The target is an NTF2 fold immunity protein from Pseudomonas.

Target sequence: MSDALTVLKDFMTEMNEWENEYYDLLMKHIECGEDTELIDDQYIEKLKTILERHVLNVGKNYRKLISLNSGSPTTYNFERDVIKPIESTPKQITSLHQQSVGFKNEFKITLKKLEATWKISNRQLLDENDKWYPASI

Starting nanobody, numbered sequentially along its chain: EVQLVESGGGQVETGGSLRLSCQASGSLSSFRRLAWFRQRPGKEREFVATIAASGDNTTYGSSVKGRFTISRDNAKSTVYLQMNSLKPEDTAVYYCYALDLKGNSWGQGTQVTVSS

This is the structural model for those sequences.
């Protein structure tokens, strides 16, 4: 498994755990009529750690720190989803990410090598007209 | 005591769209969370979507993620559920929910029926 694919796998795994945990806690507090502000603060900090490790802070890549967009099934799951590398250079790898459940969205995820470190640089979503549009992480 | 009144339900064909509205008797900015739940025939009430007071923090249930969008308009004291690509499985009574520091409130519900 290439170093870039390892970074993508680690990112997807950490995001899957983050999203499952946040979703479950949020649902429990909503169902019990309990405050959610502290949960949001906690999960902003956890998410920040994941993004700083794996994602370049460019464009709208860090917008999720504001939105905390989440749900079930989770957005990323390396074991569940299909990952297909489609373009590769020594400093840039692009993979297709195809969700196997839910809406079965299809993304392109691009990683760039900076010095010795691979990080996600951007994501694109395939729309219903088969056109690729920028997507936040 | 906050009152929540849903509207916009009705009958629509598979693949169609509806927009539900929920009018609150108070300012939406005083609520920590606003949400939509639904109860399908013969099933327990289930979570659909939630939005935080900030308006940016949204979370969606598994059966609706990617098809439904929750939003809010604080000036109109209204929360919305835009429902696209509707399926017969979306047939349910949809309930508005609001949470503040003192507890939660539920609306009376609005019926959505999706025909095949």

All structures and binding outcomes here are computational estimates, and none has been measured.

The first variant is D56→N, and the predicted call is worse binding. In the starting design, D56 of the binder's CDR2 loop rests against target I66. Asparagine keeps the size but removes the charge, and the variant cannot be placed reliably on the target. The contact with a nonpolar isoleucine does not explain this sensitivity. The starting design remains the baseline.

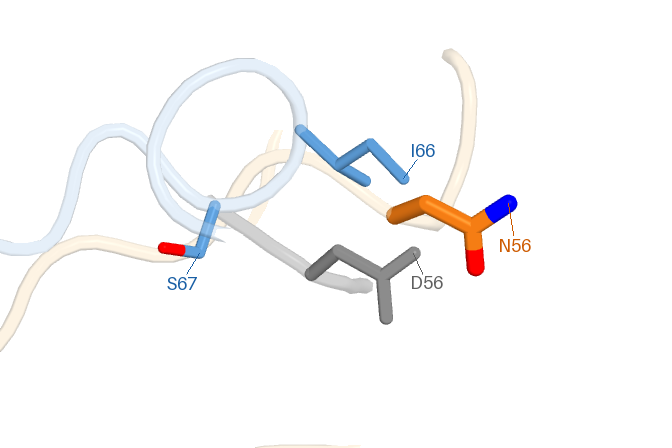
Binder edit D56→N beside target I66 and S67, with the old side chain in gray, the new one in orange and target residues in blue. Only one of the repeated predictions is pictured each time, with dashes for its possible hydrogen bonds; only those that persist from model to model count as bonds in the text.

Combining Y97→F with N104→L is predicted to impair binding. Both positions lie in CDR3, where Y97 presses against target I30 and hydrogen bonds to its backbone, while binder N104 only grazes target I30 and G33. Phenylalanine lacks the hydroxyl for that bond, a plausible cost, but with two edits and no dependable model of the complex the cause is unsettled. Neither edit is kept.

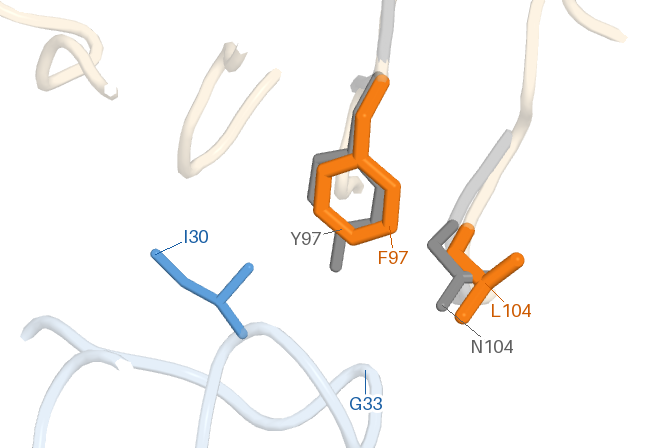
Y97→F and N104→L, overlaid on the baseline pose near target I30 and G33.

Making N57→Y, L101→K and N104→R in the binder is expected to raise affinity for the target. In CDR2, N57 hydrogen bonds to target Y22 and touches target S67 and L68. Tyrosine gives up the bond, but its larger ring extends the contact to target D40, I44 and I66. In CDR3, R104 reaches the backbone of target E31 with a hydrogen bond and lies against target G33, whereas K101 finds no lasting partner. Elsewhere, binder R33 loses its bond to target Y22, and binder D56 leaves target I66.

The broader packing and new backbone bond may outweigh these losses, although no single edit can take the credit. All three enter the baseline.

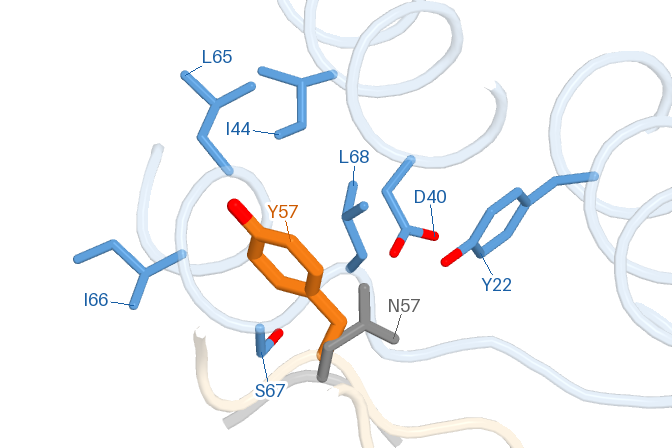
N57→Y among target Y22, D40, I44, I66, S67 and L68.

Relative to this baseline, the R33→Y variant is predicted to bind far worse. R33, in CDR1, does several jobs: it lies against target L26 and I30, hydrogen bonds to target T36 and forms a salt bridge with target D40. Tyrosine offers a nonpolar surface but no positive charge to pair with the aspartate, which may be why no convincing complex emerges. Arginine stays.

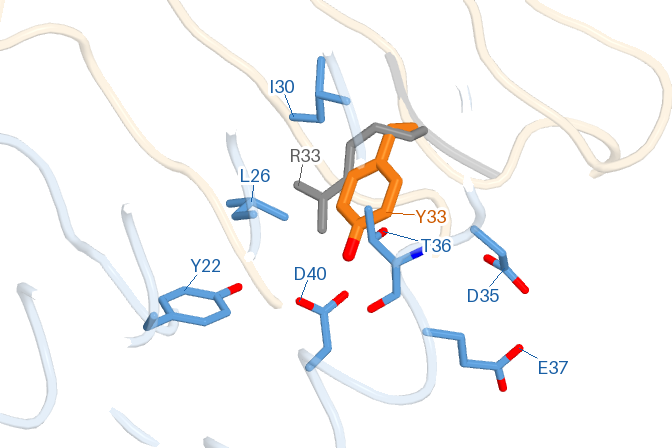
R33→Y, overlaid on the baseline pose near target L26, I30, T36 and D40.

By the computed estimate, the R33→V variant should bind the target much less avidly than the baseline. Its placement is uncertain, but valine is short and wholly nonpolar, so it can reproduce neither the bond to target T36 nor the bridge to target D40. Hydrophobic character alone appears insufficient here, and the edit is dropped.

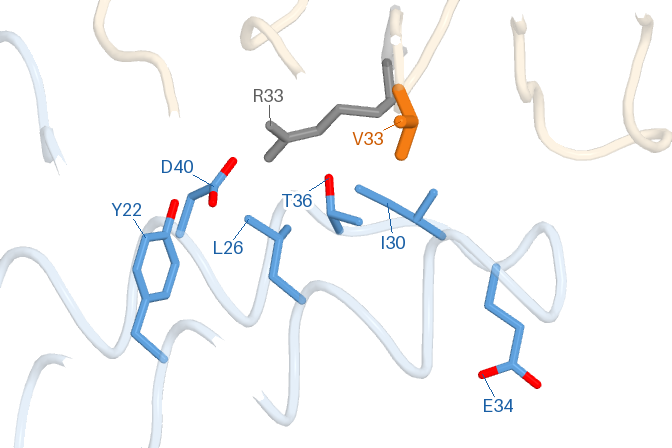
R33→V, superimposed on the baseline pose with target Y22, L26, I30, T36 and D40.

For R33→S with A52→V, the predicted call is far worse binding. Serine can hydrogen bond but has neither the reach nor the charge of arginine. Binder A52, in CDR2, only brushes target D40, and without a trustworthy pose the effect of enlarging it is unknown. Losing R33 could account for the result, given the preceding variants. The baseline stands.

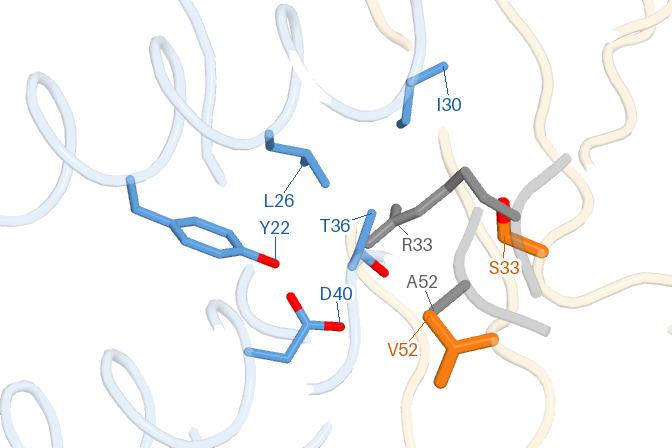
R33→S and A52→V near target Y22, L26, I30, T36 and D40.

Together, R33→D, T58→S and Y97→N are predicted to impair binding severely. Aspartate would put a negative charge near target D40, and asparagine removes the ring that covers target I30. Binder T58, in CDR2, bonds to target N69 and pairs its backbone with those of target S67 and S70, interactions that serine could in principle retain. The model settles on no clear arrangement, the three effects cannot be separated, and none of the edits is kept.

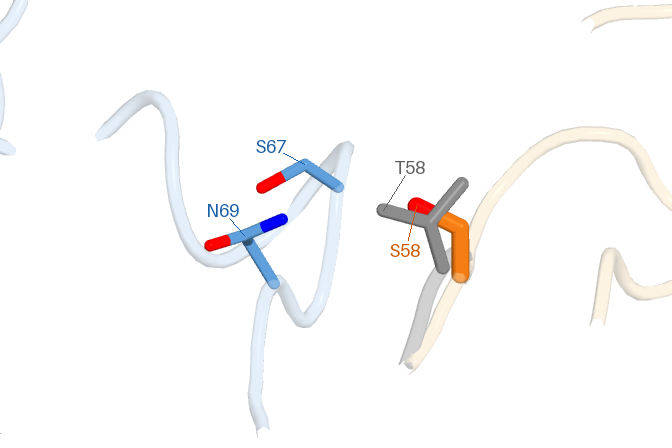
T58→S, overlaid on the baseline pose beside target S67 and N69.

Introducing R33→Y, Y57→Q and R104→K into the binder is expected to lower affinity sharply. Glutamine lacks the broad ring that meets target I44, I66 and L68, while lysine preserves the charge near target E31. No reliable complex is obtained. Because R33→Y already carries a large predicted penalty alone, this variant says little about its companions, and it is set aside.

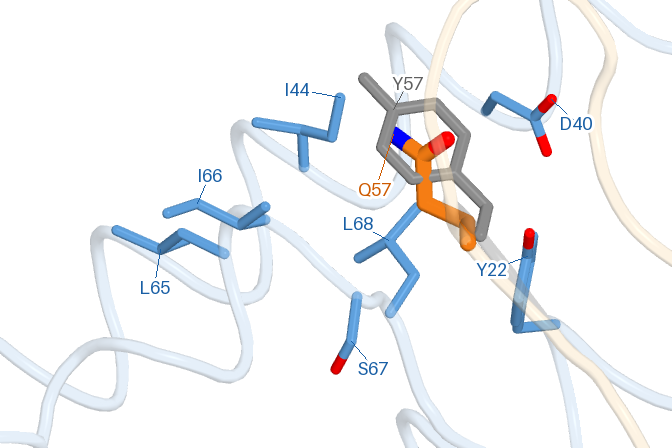
Y57→Q, superimposed on the baseline pose among target D40, I44, I66, S67 and L68.

Compared with the baseline, the F31→L variant is predicted to bind far better. Neither phenylalanine nor leucine at this CDR1 position stays in contact with the target. Nearby, binder R33 regains its hydrogen bond to target Y22 and loses its contact with target I30. The smaller side chain may let the loop settle differently, but the contacts do not explain so large a gain. L31 joins the baseline.

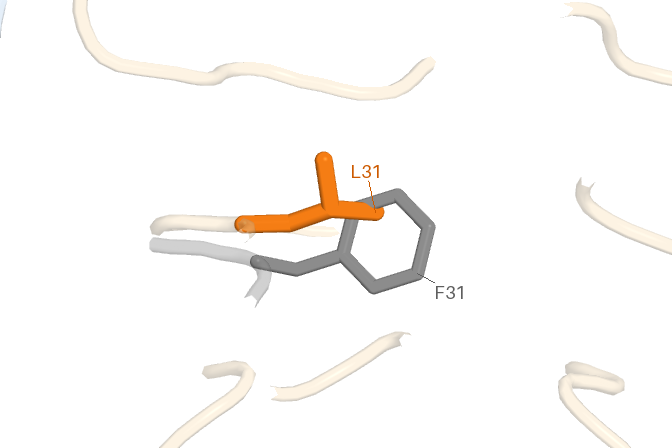
F31→L in the binder, with no target residue close enough to be drawn.

The variant carrying R33→V and Y97→W is expected to bind much less avidly than the new baseline. Valine forfeits the arginine's polar links to target Y22, T36 and D40. Tryptophan is aromatic, but bulkier than tyrosine and without its hydroxyl for the backbone of target I30. The binding geometry is unresolved, and since valine alone was already unfavorable, tryptophan cannot be judged separately. Both edits are discarded.

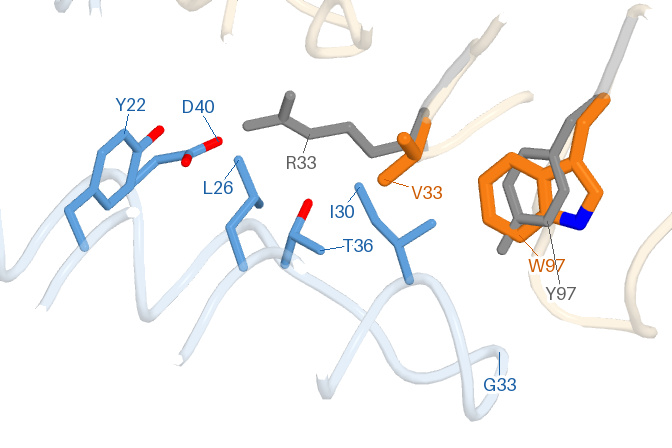
R33→V and Y97→W, overlaid on the baseline pose near target Y22, I30, T36 and D40.

For L99→Q, the computed call is far worse binding. L99, in CDR3, rests on target G33, a loop residue whose lack of a side chain leaves the backbone open to close approach. Glutamine puts a polar amide in this spot, and the variant has no well-defined pose. A reasonable inference is that the site prefers a nonpolar cover, so the baseline's leucine suits it, and it stays.

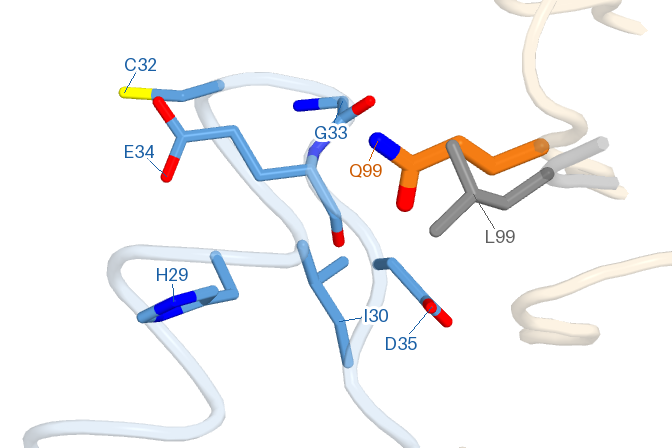
L99→Q, superimposed on the baseline pose beside target I30, C32, G33 and E34.

G55→K is predicted to improve binding. This CDR2 position has no persistent target contact before or after the edit. The shifts occur elsewhere: binder R33 recovers its contact with target I30 but loses its bond to target Y22 and its packing against target T36, and binder R32 loses a salt bridge to target E37. Added positive charge may suit this acidic region of the target, though the contacts themselves give no clear explanation. K55 is carried forward.

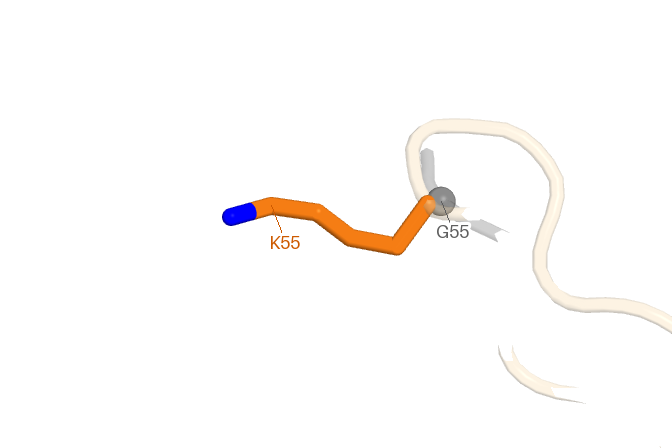
G55→K in the binder, with no target residue near enough to appear.

Placing Y97→D and R104→Y in the binder is expected to lower affinity greatly. The outgoing residues hydrogen bond to the backbones of target I30 and E31, respectively, at the end of a helix. Aspartate removes the ring that meets target I30 and brings negative charge toward backbone oxygens, while tyrosine replaces a flexible cation with a rigid ring. Either could contribute, and no credible pose is available to distinguish them. The baseline is unchanged.

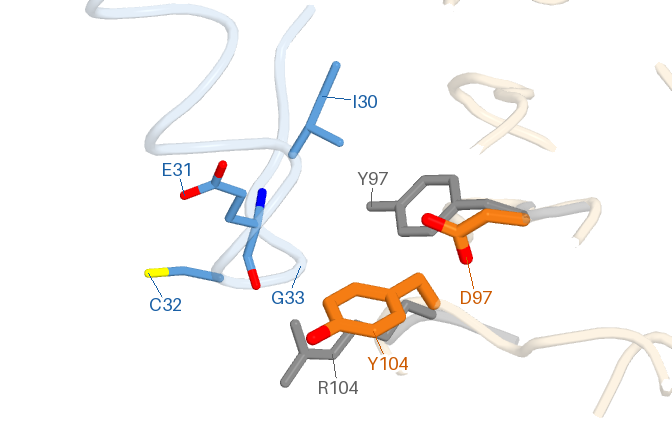
Y97→D and R104→Y, overlaid on the baseline pose with target I30, E31, C32 and G33.

As modelled, the variant with D100→R and R104→K should bind more avidly than the baseline. K104 preserves the bond to the backbone of target E31 and the contact with target G33. R100, also in CDR3, makes no sustained contact, just like the aspartate it replaces. Around them, binder R32 regains its bridge to target E37, binder R33 again lies against target T36, and binder L99 extends to target E34. Reversing the charge at position 100 may favor approach to this acidic stretch, but its effect is not isolated. Both edits enter the baseline.

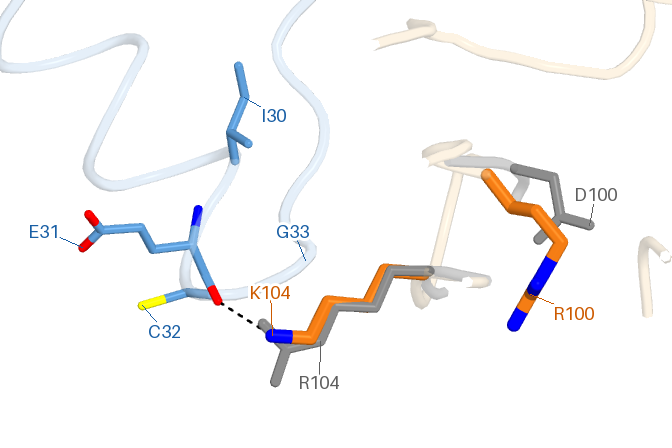
D100→R and R104→K, shown with target I30, E31, C32 and G33.

Against that baseline, the variant with Y57→I and Y97→D is expected to bind far worse. I57 still touches target D40 and L68 but no longer reaches target I44 or I66. D97 loses both the packing and the backbone bond at target I30. Other contacts rearrange: binder F47 leaves target Y23, binder L99 moves from target G33 to I30, and binder K55 gains a salt bridge to target D41. The new contacts apparently cannot make up for the two lost rings, and both tyrosines stay.

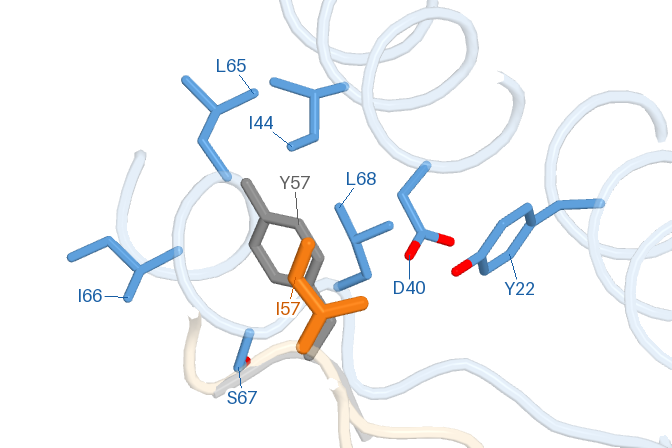
Y57→I among target D40, I44, I66 and L68.

For K104→A, the predicted call is little or no difference in binding. Alanine loses the hydrogen bond to target E31 and only skims target G33. That bond therefore seems to add little, perhaps because an exposed lysine is about as well satisfied by water. A visible contact need not be an important one. With no gain from the edit, the baseline keeps K104.

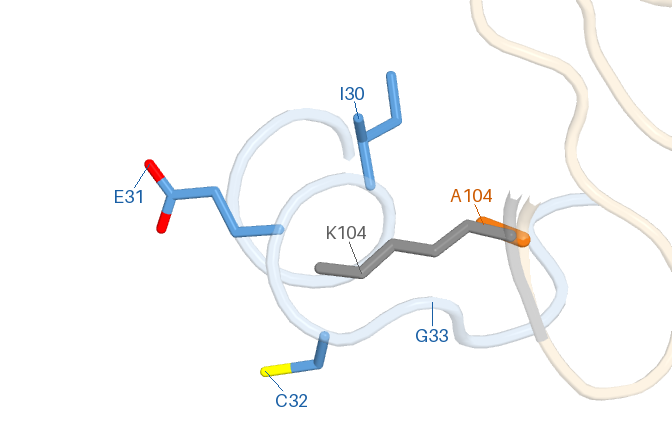
K104→A beside target I30, E31, C32 and G33.

Pairing Y97→E with L99→A is predicted to impair binding substantially. Glutamate retains only a glancing contact with target I30, and alanine falls short of target G33 and E34. The losses spread: binder G103 gives up a backbone bond with target G33, binder R33 leaves target L26, and binder F47 leaves target Y23. The two larger side chains may jointly hold CDR3 against the target, although their shares cannot be separated. Neither edit is kept.

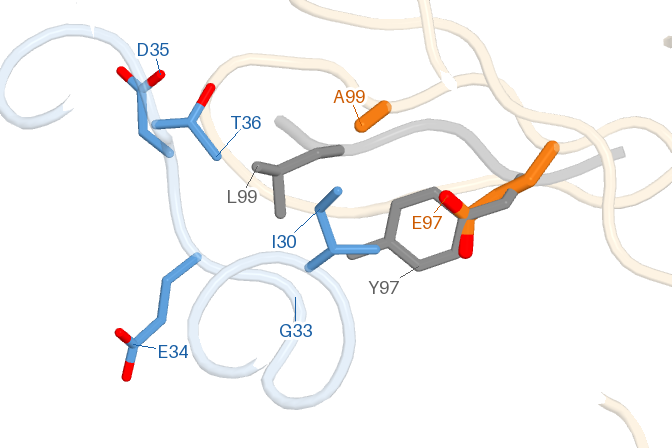
Y97→E and L99→A near target I30, G33, E34 and D35.

Y57→D in the binder is expected to lower affinity markedly. In the baseline, the ring spans target D40, I44, I66 and L68. Aspartate would cover less of this largely nonpolar patch and bring a like charge toward target D40, which may explain why the variant finds no reliable placement. Tyrosine is retained.

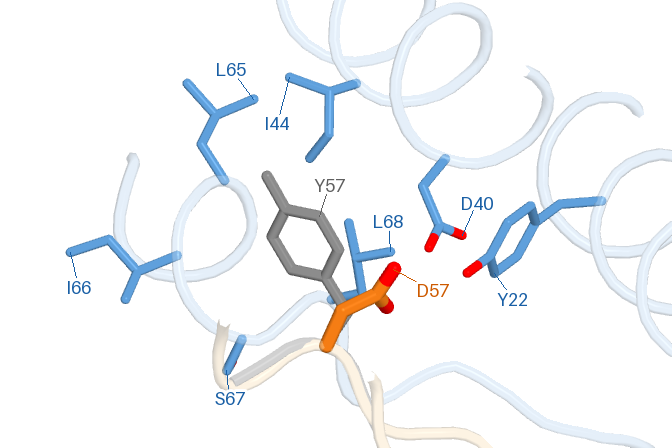
Y57→D, overlaid on the baseline pose among target D40, I44, I66 and L68.

The best design overall carries F31→L, G55→K, N57→Y, D100→R, L101→K and N104→K. It is predicted to bind far better than the starting nanobody, and its interface is modelled with confidence.

Final sequence: EVQLVESGGGQVETGGSLRLSCQASGSLSSLRRLAWFRQRPGKEREFVATIAASKDYTTYGSSVKGRFTISRDNAKSTVYLQMNSLKPEDTAVYYCYALRKKGKSWGQGTQVTVSS

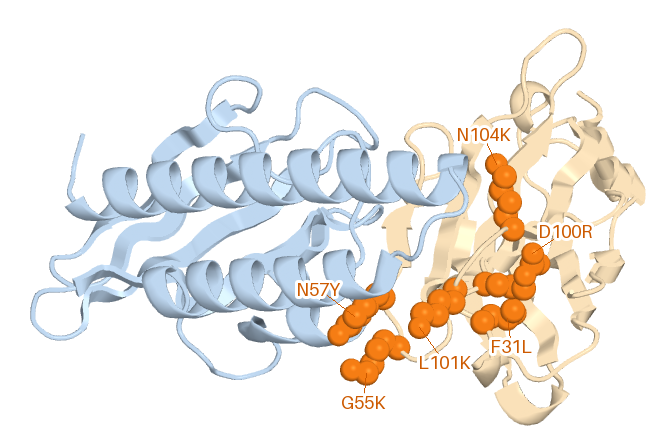
The whole final complex, with the target in pale blue, the binder in pale orange and side chains that differ from the start as orange spheres.

For this target, the predictions favor a long, positively charged side chain at binder position 33, where arginine lies along target L26 and I30 and bonds to target T36 and D40. They favor tyrosine at binder position 57, to cover target I44, I66 and L68, and nonpolar leucine at binder position 99, over target G33 and E34. Tyrosine also appears preferred at binder position 97, where it meets both the side chain and backbone of target I30, although every replacement there comes with other edits.

These side chains work alongside contacts that remain largely untested. Binder T58, Y60 and S62 pair their backbones with the target segment from S67 to S72. Binder F37, F47, T50 and T59 cover the helical face formed by target Y23, L26, M27 and I30. Binder R32 forms salt bridges with target D35 and E37, and binder K65 with target E19.

Away from direct contact, the predictions favor leucine over phenylalanine at binder position 31 and are consistent with a benefit from extra positive charge in CDR2 and CDR3. Removing an acid is not always helpful, as D56→N shows, while position 104 tolerates even alanine. The changes they argue against in the binder are replacing R33, making position 99 polar, and trading the rings at 57 or 97 for smaller or acidic side chains.